# Mutating an antibody Fv against an SDR family oxidoreductase

The target is an SDR family oxidoreductase from Pseudomonadota.

Target sequence: MQENKVIIITGGSSGIGRAAALRFANQGDKVLITGRRAGPIEKTMAEHQNIAGLIADTASAEDAERTIAEAIGKWGRLDTLVNNAGAGAIL

Starting Fv, with VH and VL each numbered sequentially: VH: EVQLEQSGAELMKPGASVKISCKATGYNVILHYLEWIKQRPGHSLEWIGEIVAFRGKEYYNEKVKGKVTFTADASSNTAYMQLSSLTSEDSAVYYCARQDFPGMYWGQGTTLTVSS VL: DIELTQSPATLSVTPGDSVSLSCRASQSVRERLHWYQQKSHESPRLLIKYAELSASGIPSRFSGSGSGTDFTLSINSVETEDFGVYFCQQTNKKPFTFGGGTKLDIK

This is the structural model for those sequences.
Amino acid sequence: MQENKVIIITGGSSGIGRAAALRFANQGDKVLITGRRAGPIEKTMAEHQNIAGLIADTASAEDAERTIAEAIGKWGRLDTLVNNAGAGAIL
Amino acid sequence: EVQLEQSGAELMKPGASVKISCKATGYNVILHYLEWIKQRPGHSLEWIGEIVAFRGKEYYNEKVKGKVTFTADASSNTAYMQLSSLTSEDSAVYYCARQDFPGMYWGQGTTLTVSS
Amino acid sequence: DIELTQSPATLSVTPGDSVSLSCRASQSVRERLHWYQQKSHESPRLLIKYAELSASGIPSRFSGSGSGTDFTLSINSVETEDFGVYFCQQTNKKPFTFGGGTKLDIK
């Protein structure tokens, strides 16, 4: 039985981040993507119901904390954080 | 479906205090920014401030210094704005709003009338 | 504080006309600029979020464009139910601010 994971992908509205978000969502995982612009985020969210979005500035500690709180508030846990360069697993 | 339901209209005398409520459904009000907005009759909308309950922080427009206090209650999923020392200039419609992406949701407004 | 200047202050049109409403920010607000319609004695209604994204249930005759400091709300073929006041709001920097509004008078 595969456990549904909760994943944050910063920069997940374009490029490799977007592709990763869709791959995880198609596996049944819950994915919160962040980026700078509403349009690309909204487009990516429309592609899969398991993808949620948040506008966040990666240089902002407040935005980073808010992003984590959003994932926990939506889905009760956070399993993985994919930060900008694909580095970092948390929790 | 996110909704913000505000308390009913208030008729108050000068010098009194009033507490306006904003009950959230469809999300946890503690985990999001919540804005408070004022509109006097015939005027534009005016941002009062915001509460960031999960951080224990409130931000107030300098124009309302000492006038307003924001709180939130996790068990009822309700935010509150208290206005003190009411004057006729506080007569307005007051809105709560969640304006962070992706959702932008507004309460229906609470009319406050302060009359001598 | 970021000042939002809306022009014109009042615009009188005949149903069927197409119009553009301007909102200019005193400094860049990126795309964090939103448009509202408010009819007499009603709550504001979100039309356009983030400069160009239509809110749910908004007729396609409403569209937004711009970024940075210059923003436009366009209404293609104005209908009689479109009369009211239109406000822009920026949410890029606190204190968040609203424009003074453009009143759209029909006929």

All structures and binding effects described here come from computation, not experiment.

## Step 1. What happens with tyrosine in place of VH Phe101?

The mutation is predicted to diminish binding. In the starting design, the phenylalanine nestles among target Ala38, Ile41, Glu42, Met45, Gly53, Leu54 and Ile55. With tyrosine, the Fv cannot be placed reliably, perhaps because this largely nonpolar pocket offers the hydroxyl no partner. The starting design remains the running best.

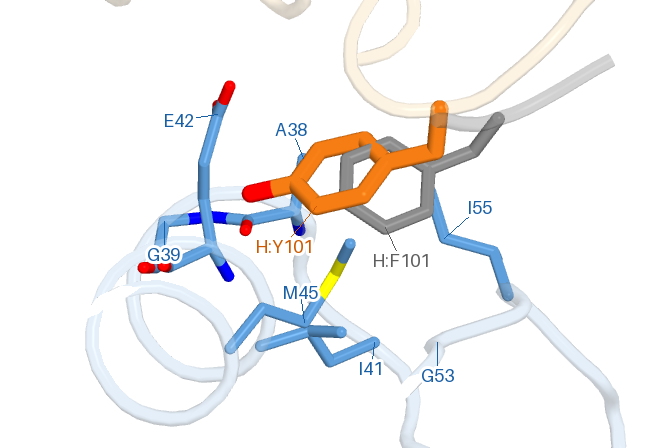
Tyrosine (orange) in place of VH Phe101 (gray), overlaid on the earlier pose, with target residues including Ile41 and Met45 in blue. Throughout, dashed lines are the polar contacts of just the one model drawn; the discussion ignores those that don't recur across predictions.

## Step 2. What about tyrosine in place of VL Glu31?

It scores below the running best and is dropped. The glutamate lies against target Arg37, whereas the variant has no dependable binding geometry. An acidic side chain plausibly suits that positive neighbor better than a bulky neutral ring.

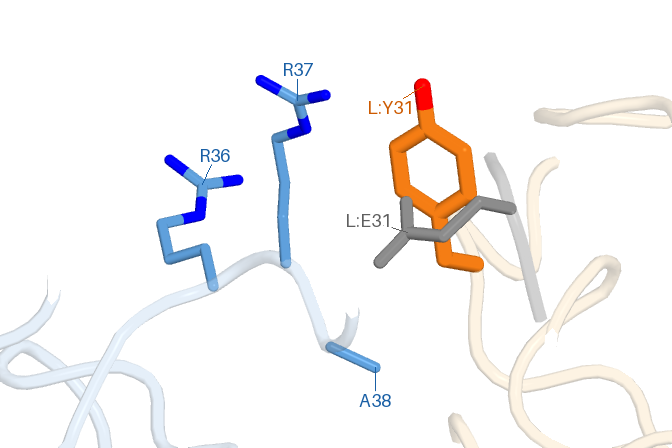
Tyrosine in place of VL Glu31, with target Arg36, Arg37 and Ala38.

## Step 3. How do threonine in place of VH Pro102, valine in place of VL Ala55 and lysine in place of VL Asn92 fare?

Together they are predicted to boost binding, and all are carried forward. The proline rests on target Met45, which the threonine only grazes. Neither VL position holds a lasting contact before or after.

Elsewhere, VH Leu31 gains target Ile72 and VH His32 gains target Gly73, while VH Glu50 nears the similarly charged target Glu62. Target Arg66 loses its contact with VH Phe54 and its salt bridge to VH Asp100, and VH Phe101 leaves target Leu54. These mixed shifts do not clearly explain the gain.

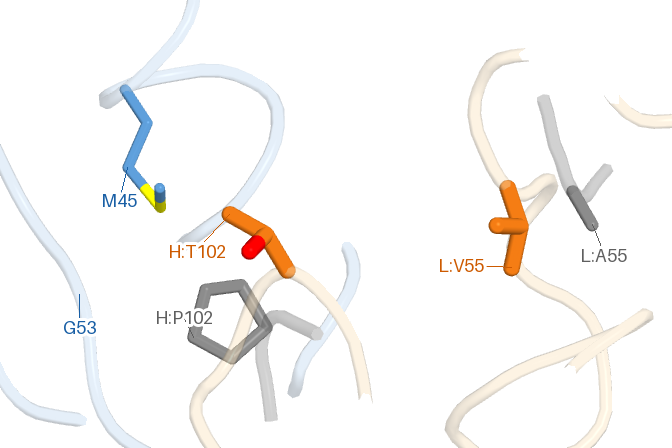
Threonine in place of VH Pro102 and valine in place of VL Ala55, with target Met45 and Gly53.

## Step 4. What does serine in place of VH Phe54 do?

It scores above the running best and is kept. The phenylalanine leans on target Ile72, while serine makes no consistent contact. VH Leu31 also leaves Ile72, and VH Tyr33 and Arg55 settle against target Ala69. Removing the ring may let these loops sit more comfortably along the helix.

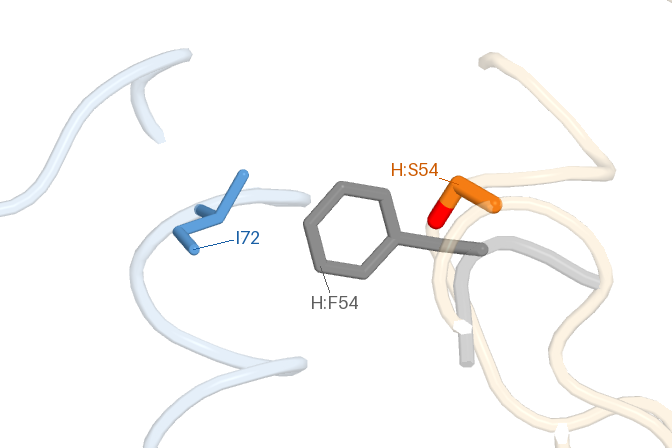
Serine in place of VH Phe54, with target Ile72.

## Step 5. What follows from phenylalanine in place of VH Leu31 and aspartate in place of VL Glu31?

The pair is predicted to be strongly deleterious and is discarded. The leucine touches target Gly73, and the glutamate lies along target Arg37 while hydrogen bonding to the Ala38 backbone. The variant yields no trustworthy complex. The ring may crowd the helix, or the shorter acid may miss the backbone.

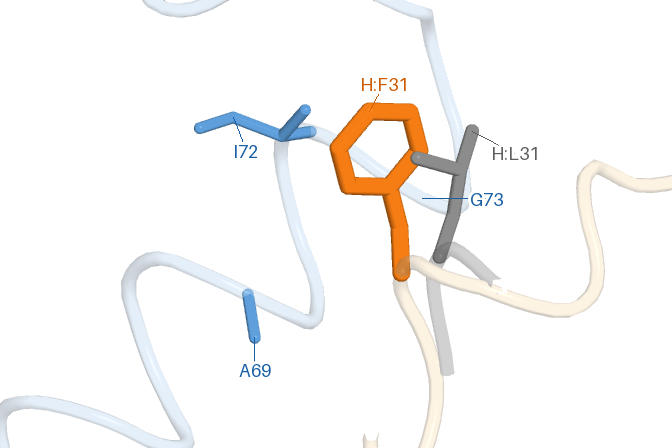
Phenylalanine in place of VH Leu31, with target Ala69, Ile72 and Gly73.

## Step 6. What about phenylalanine in place of VH Tyr33 and valine in place of VL Tyr50?

This variant scores far below the running best, so both tyrosines stay. VH Tyr33 meets target Arg66 and Ala69, and VL Tyr50 covers target Ala38 and Ile55. Where their replacements sit is uncertain. Losing the hydroxyl at one site or the broad ring at the other could be responsible.

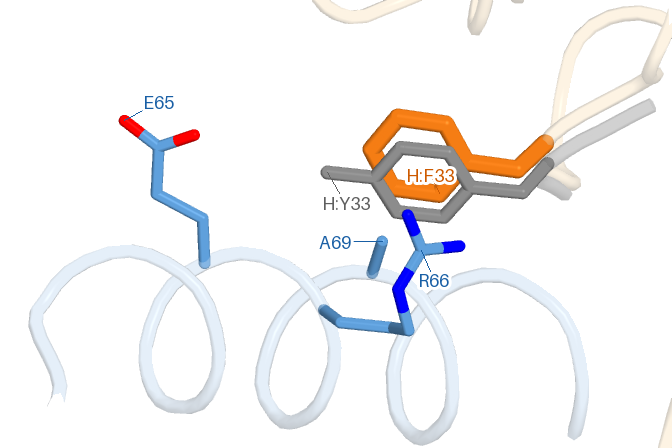
Phenylalanine in place of VH Tyr33, with target Glu65, Arg66 and Ala69.

## Step 7. What comes of arginine in place of VH Glu50, glutamine in place of VL Arg30 and tyrosine in place of VL Arg32?

They are predicted to diminish binding sharply, and none is kept. Each original residue forms a salt bridge: VH Glu50 with target Arg66, VL Arg30 with target Asp57, and VL Arg32 with target Asp63. VL Arg32 also touches target Ile55, and VL Arg30 sits near the positive target Arg36. The variant has no reliable placement. Reversing the charge facing Arg66 is a plausible cause, though it is not tested alone.

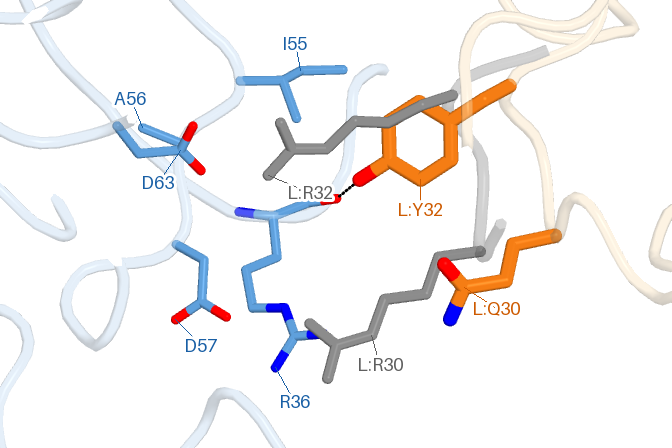
Tyrosine in place of VL Arg32 and glutamine in place of VL Arg30, with target Arg36, Ile55, Asp57 and Asp63.

## Step 8. How does isoleucine in place of VL Lys94 fare?

It is predicted to be beneficial and joins the running best. The lysine forms a salt bridge with target Glu62 but also lies close to target Arg66. Isoleucine still touches Glu62, while VH Tyr33 slips off target Ala69. Relief from repulsion by Arg66 may outweigh the lost bridge.

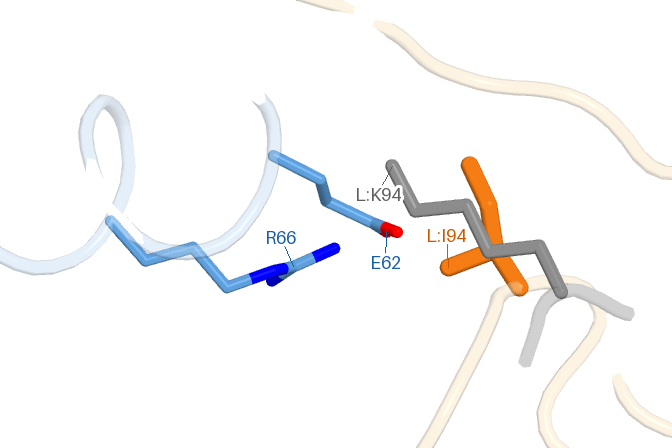
Isoleucine in place of VL Lys94, with target Glu62 and Arg66.

## Step 9. What happens with tyrosine in place of VH Arg55 and glutamine in place of VL Glu31?

The pair scores below the running best and is set aside. Tyrosine retains the arginine's contact with target Ala69 and adds Ile72. Glutamine preserves the hydrogen bond to the target's Ala38 backbone but loses Arg37. Either lost charge could matter, since each sits near oppositely charged target residues.

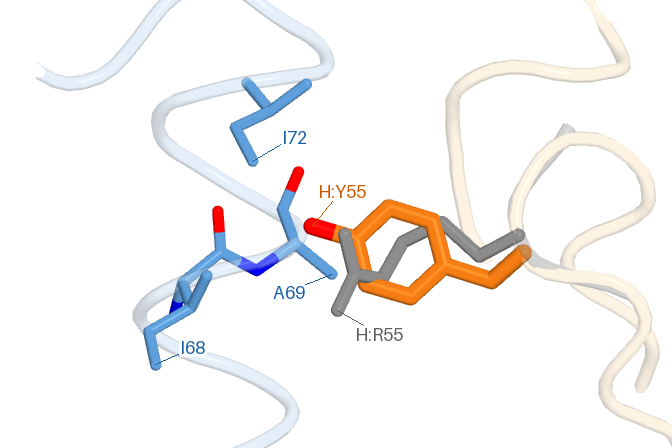
Tyrosine in place of VH Arg55, with target Ile68, Ala69 and Ile72.

## Step 10. What does tyrosine in place of VL Phe96 do?

The mutation is predicted to be neutral, and phenylalanine stays. Its ring presses against target Arg66, whereas tyrosine hydrogen bonds to that residue. The two interactions appear to be a roughly even trade.

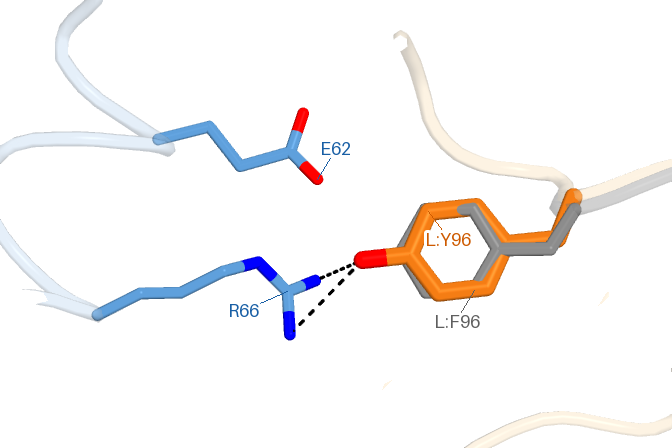
Tyrosine in place of VL Phe96, with target Glu62 and Arg66.

## Step 11. What about isoleucine in place of VL Ala51?

It scores about level with the running best and is not adopted. Neither side chain consistently reaches the target, so the extra bulk probably has nothing to engage.

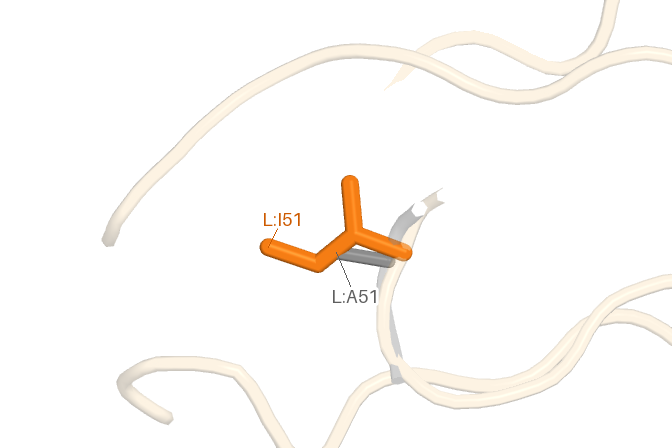
Isoleucine in place of VL Ala51, with no target residue near enough to show.

## Step 12. How do leucine in place of VH Val52 and glycine in place of VL Thr91 fare?

Their predicted effect is neutral, leaving the running best unchanged. Leucine brushes target Ala69, which valine does not, and VL position 91 has no stable contact either way. VH Glu50 is no longer close to target Glu62, but these small changes bring no evident advantage.

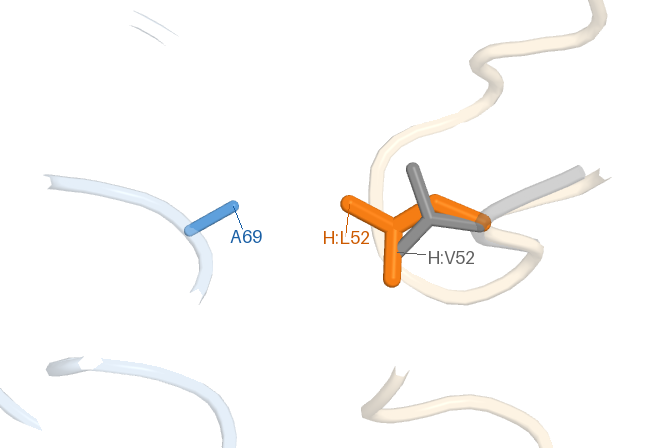
Leucine in place of VH Val52, with target Ala69.

## Step 13. What follows from tyrosine in place of VL Arg30, phenylalanine in place of VL Tyr50 and leucine in place of VL Phe96?

The combination is predicted to be deleterious and is dropped. VL Tyr30 gives up the bridge to target Asp57 and only skims Arg36. VL Phe50 still covers target Ala38 and Ile55, but VL Leu96 loses target Arg66. That loss may contribute, and a new salt bridge from VL Glu31 to target Arg37 apparently does not compensate.

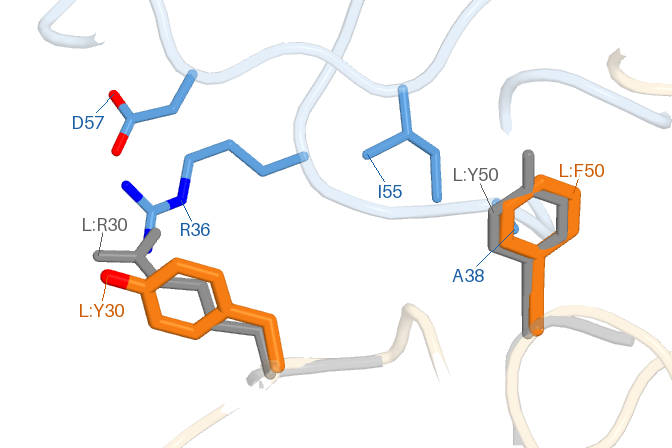
Phenylalanine in place of VL Tyr50 and tyrosine in place of VL Arg30, with target Arg36, Ala38, Ile55 and Asp57.

## Step 14. What comes of leucine in place of VH Val52 and aspartate in place of VL Arg30?

This pair scores above the running best, and both mutations are carried forward. Leucine again brushes target Ala69. Aspartate makes no lasting contact, so both the bridge to target Asp57 and the positive charge beside target Arg36 disappear. VL Glu31 gains a salt bridge to target Arg37.

A more negative loop may suit these target arginines. Step 12 hints that the leucine adds little, but neither mutation is tested alone.

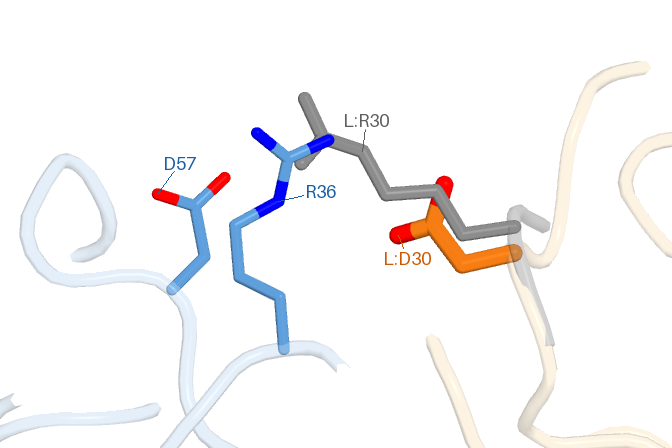
Aspartate in place of VL Arg30, with target Arg36 and Asp57.

## Step 15. What does glutamate in place of VH Asp100 do?

Predicted binding hardly changes, and aspartate stays. By now this position has no persistent target contact, and the longer side chain keeps the same charge without finding one.

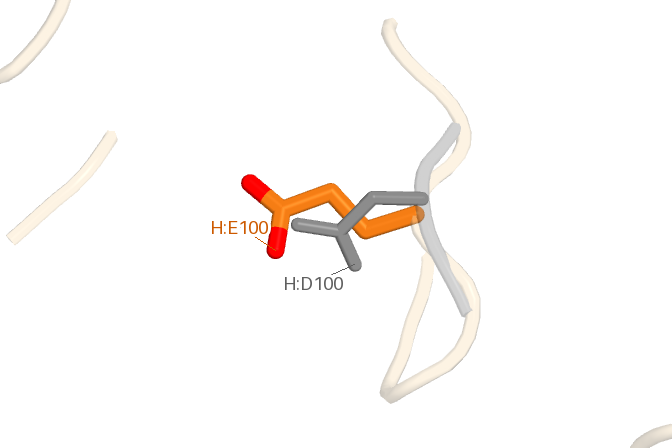
Glutamate in place of VH Asp100, with no target residue near enough to show.

## Step 16. What happens with leucine in place of VH Phe101?

It is predicted to diminish binding greatly, so phenylalanine remains. Leucine still meets target Ile41, Glu42, Met45 and Gly53 but no longer reaches Ala38. Taken with step 1, this suggests a pocket that needs both the size of a flat ring and a nonpolar tip.

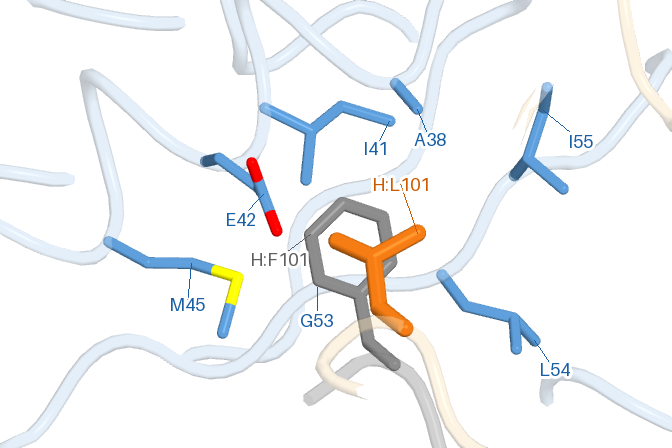
Leucine in place of VH Phe101, with target residues including Ala38, Ile41, Glu42 and Met45.

## Step 17. What about glycine in place of VH Tyr33 and histidine in place of VL Lys49?

The variant scores below the running best and is not kept. Glycine loses the tyrosine's contact with target Arg66, and histidine loses the lysine's salt bridge to target Glu42. The bridge from VH Lys57 to target Glu65 also goes. New contacts from VH Leu31, Glu50 and Leu52 to target Ile72, Arg66 and Glu65, respectively, seem insufficient to offset these losses.

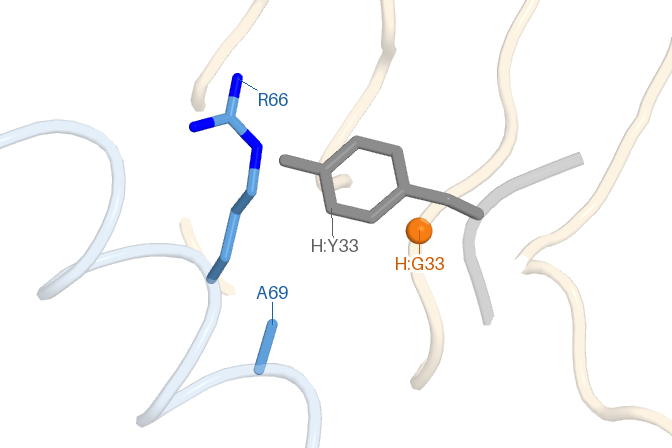
Glycine in place of VH Tyr33, with target Arg66 and Ala69.

## Step 18. How does leucine in place of VL Ile94 fare?

It is predicted to be neutral, and isoleucine stays. Isoleucine now only grazes target Glu62 and Arg66, while leucine sits more fully against Glu62. This fits the idea that removing the lysine's charge matters more than the exact nonpolar shape.

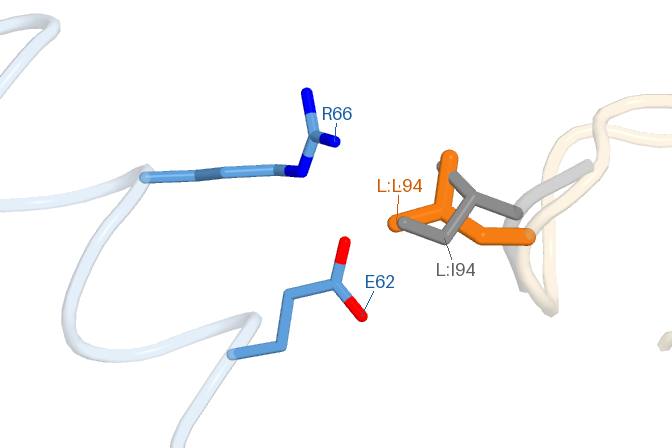
Leucine in place of VL Ile94, with target Glu62 and Arg66.

## Which design is best overall?

The running best from step 14 scores far above the starting design, with a confidently predicted interface. It carries VH Leu52, Ser54 and Thr102, and VL Asp30, Val55, Lys92 and Ile94.

Final sequence: VH: EVQLEQSGAELMKPGASVKISCKATGYNVILHYLEWIKQRPGHSLEWIGEILASRGKEYYNEKVKGKVTFTADASSNTAYMQLSSLTSEDSAVYYCARQDFTGMYWGQGTTLTVSS VL: DIELTQSPATLSVTPGDSVSLSCRASQSVDERLHWYQQKSHESPRLLIKYAELSVSGIPSRFSGSGSGTDFTLSINSVETEDFGVYFCQQTKKIPFTFGGGTKLDIK

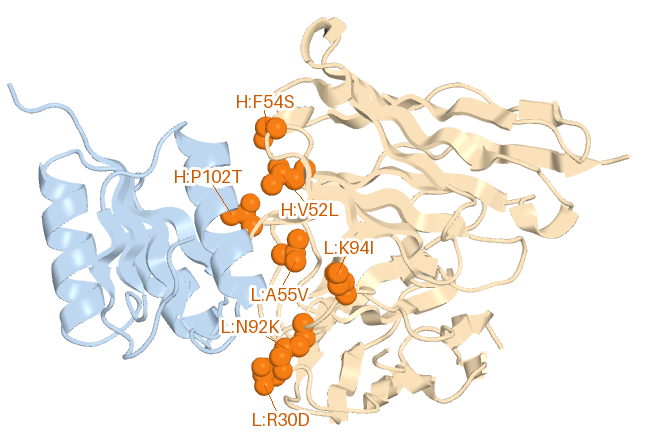
The final complex, with the target pale blue, the Fv pale orange and side chains that differ from the start as orange spheres.

## What does this target want from a binder?

The predictions favor phenylalanine at VH 101, in the pocket around target Ala38, Ile41 and Met45. They also favor keeping aromatic rings at VH 33 and VL 96 against target Arg66, and at VL 50 over target Ala38 and Ile55, although those rings are removed only alongside other mutations.

The best model surrounds these rings with complementary charges. Acidic VH Glu50 and VL Glu31 pair with target Arg66 and Arg37, while basic VH Lys57, VL Arg32 and VL Lys49 pair with target Glu65, Asp63 and Glu42.

The predictions also prefer a small serine at VH 54 and a nonpolar residue at VL 94. They argue against tyrosine or leucine at VH 101, against replacing VL Glu31, and against positive charge beside target Arg66 or, less certainly, Arg36, even where that charge makes a salt bridge of its own.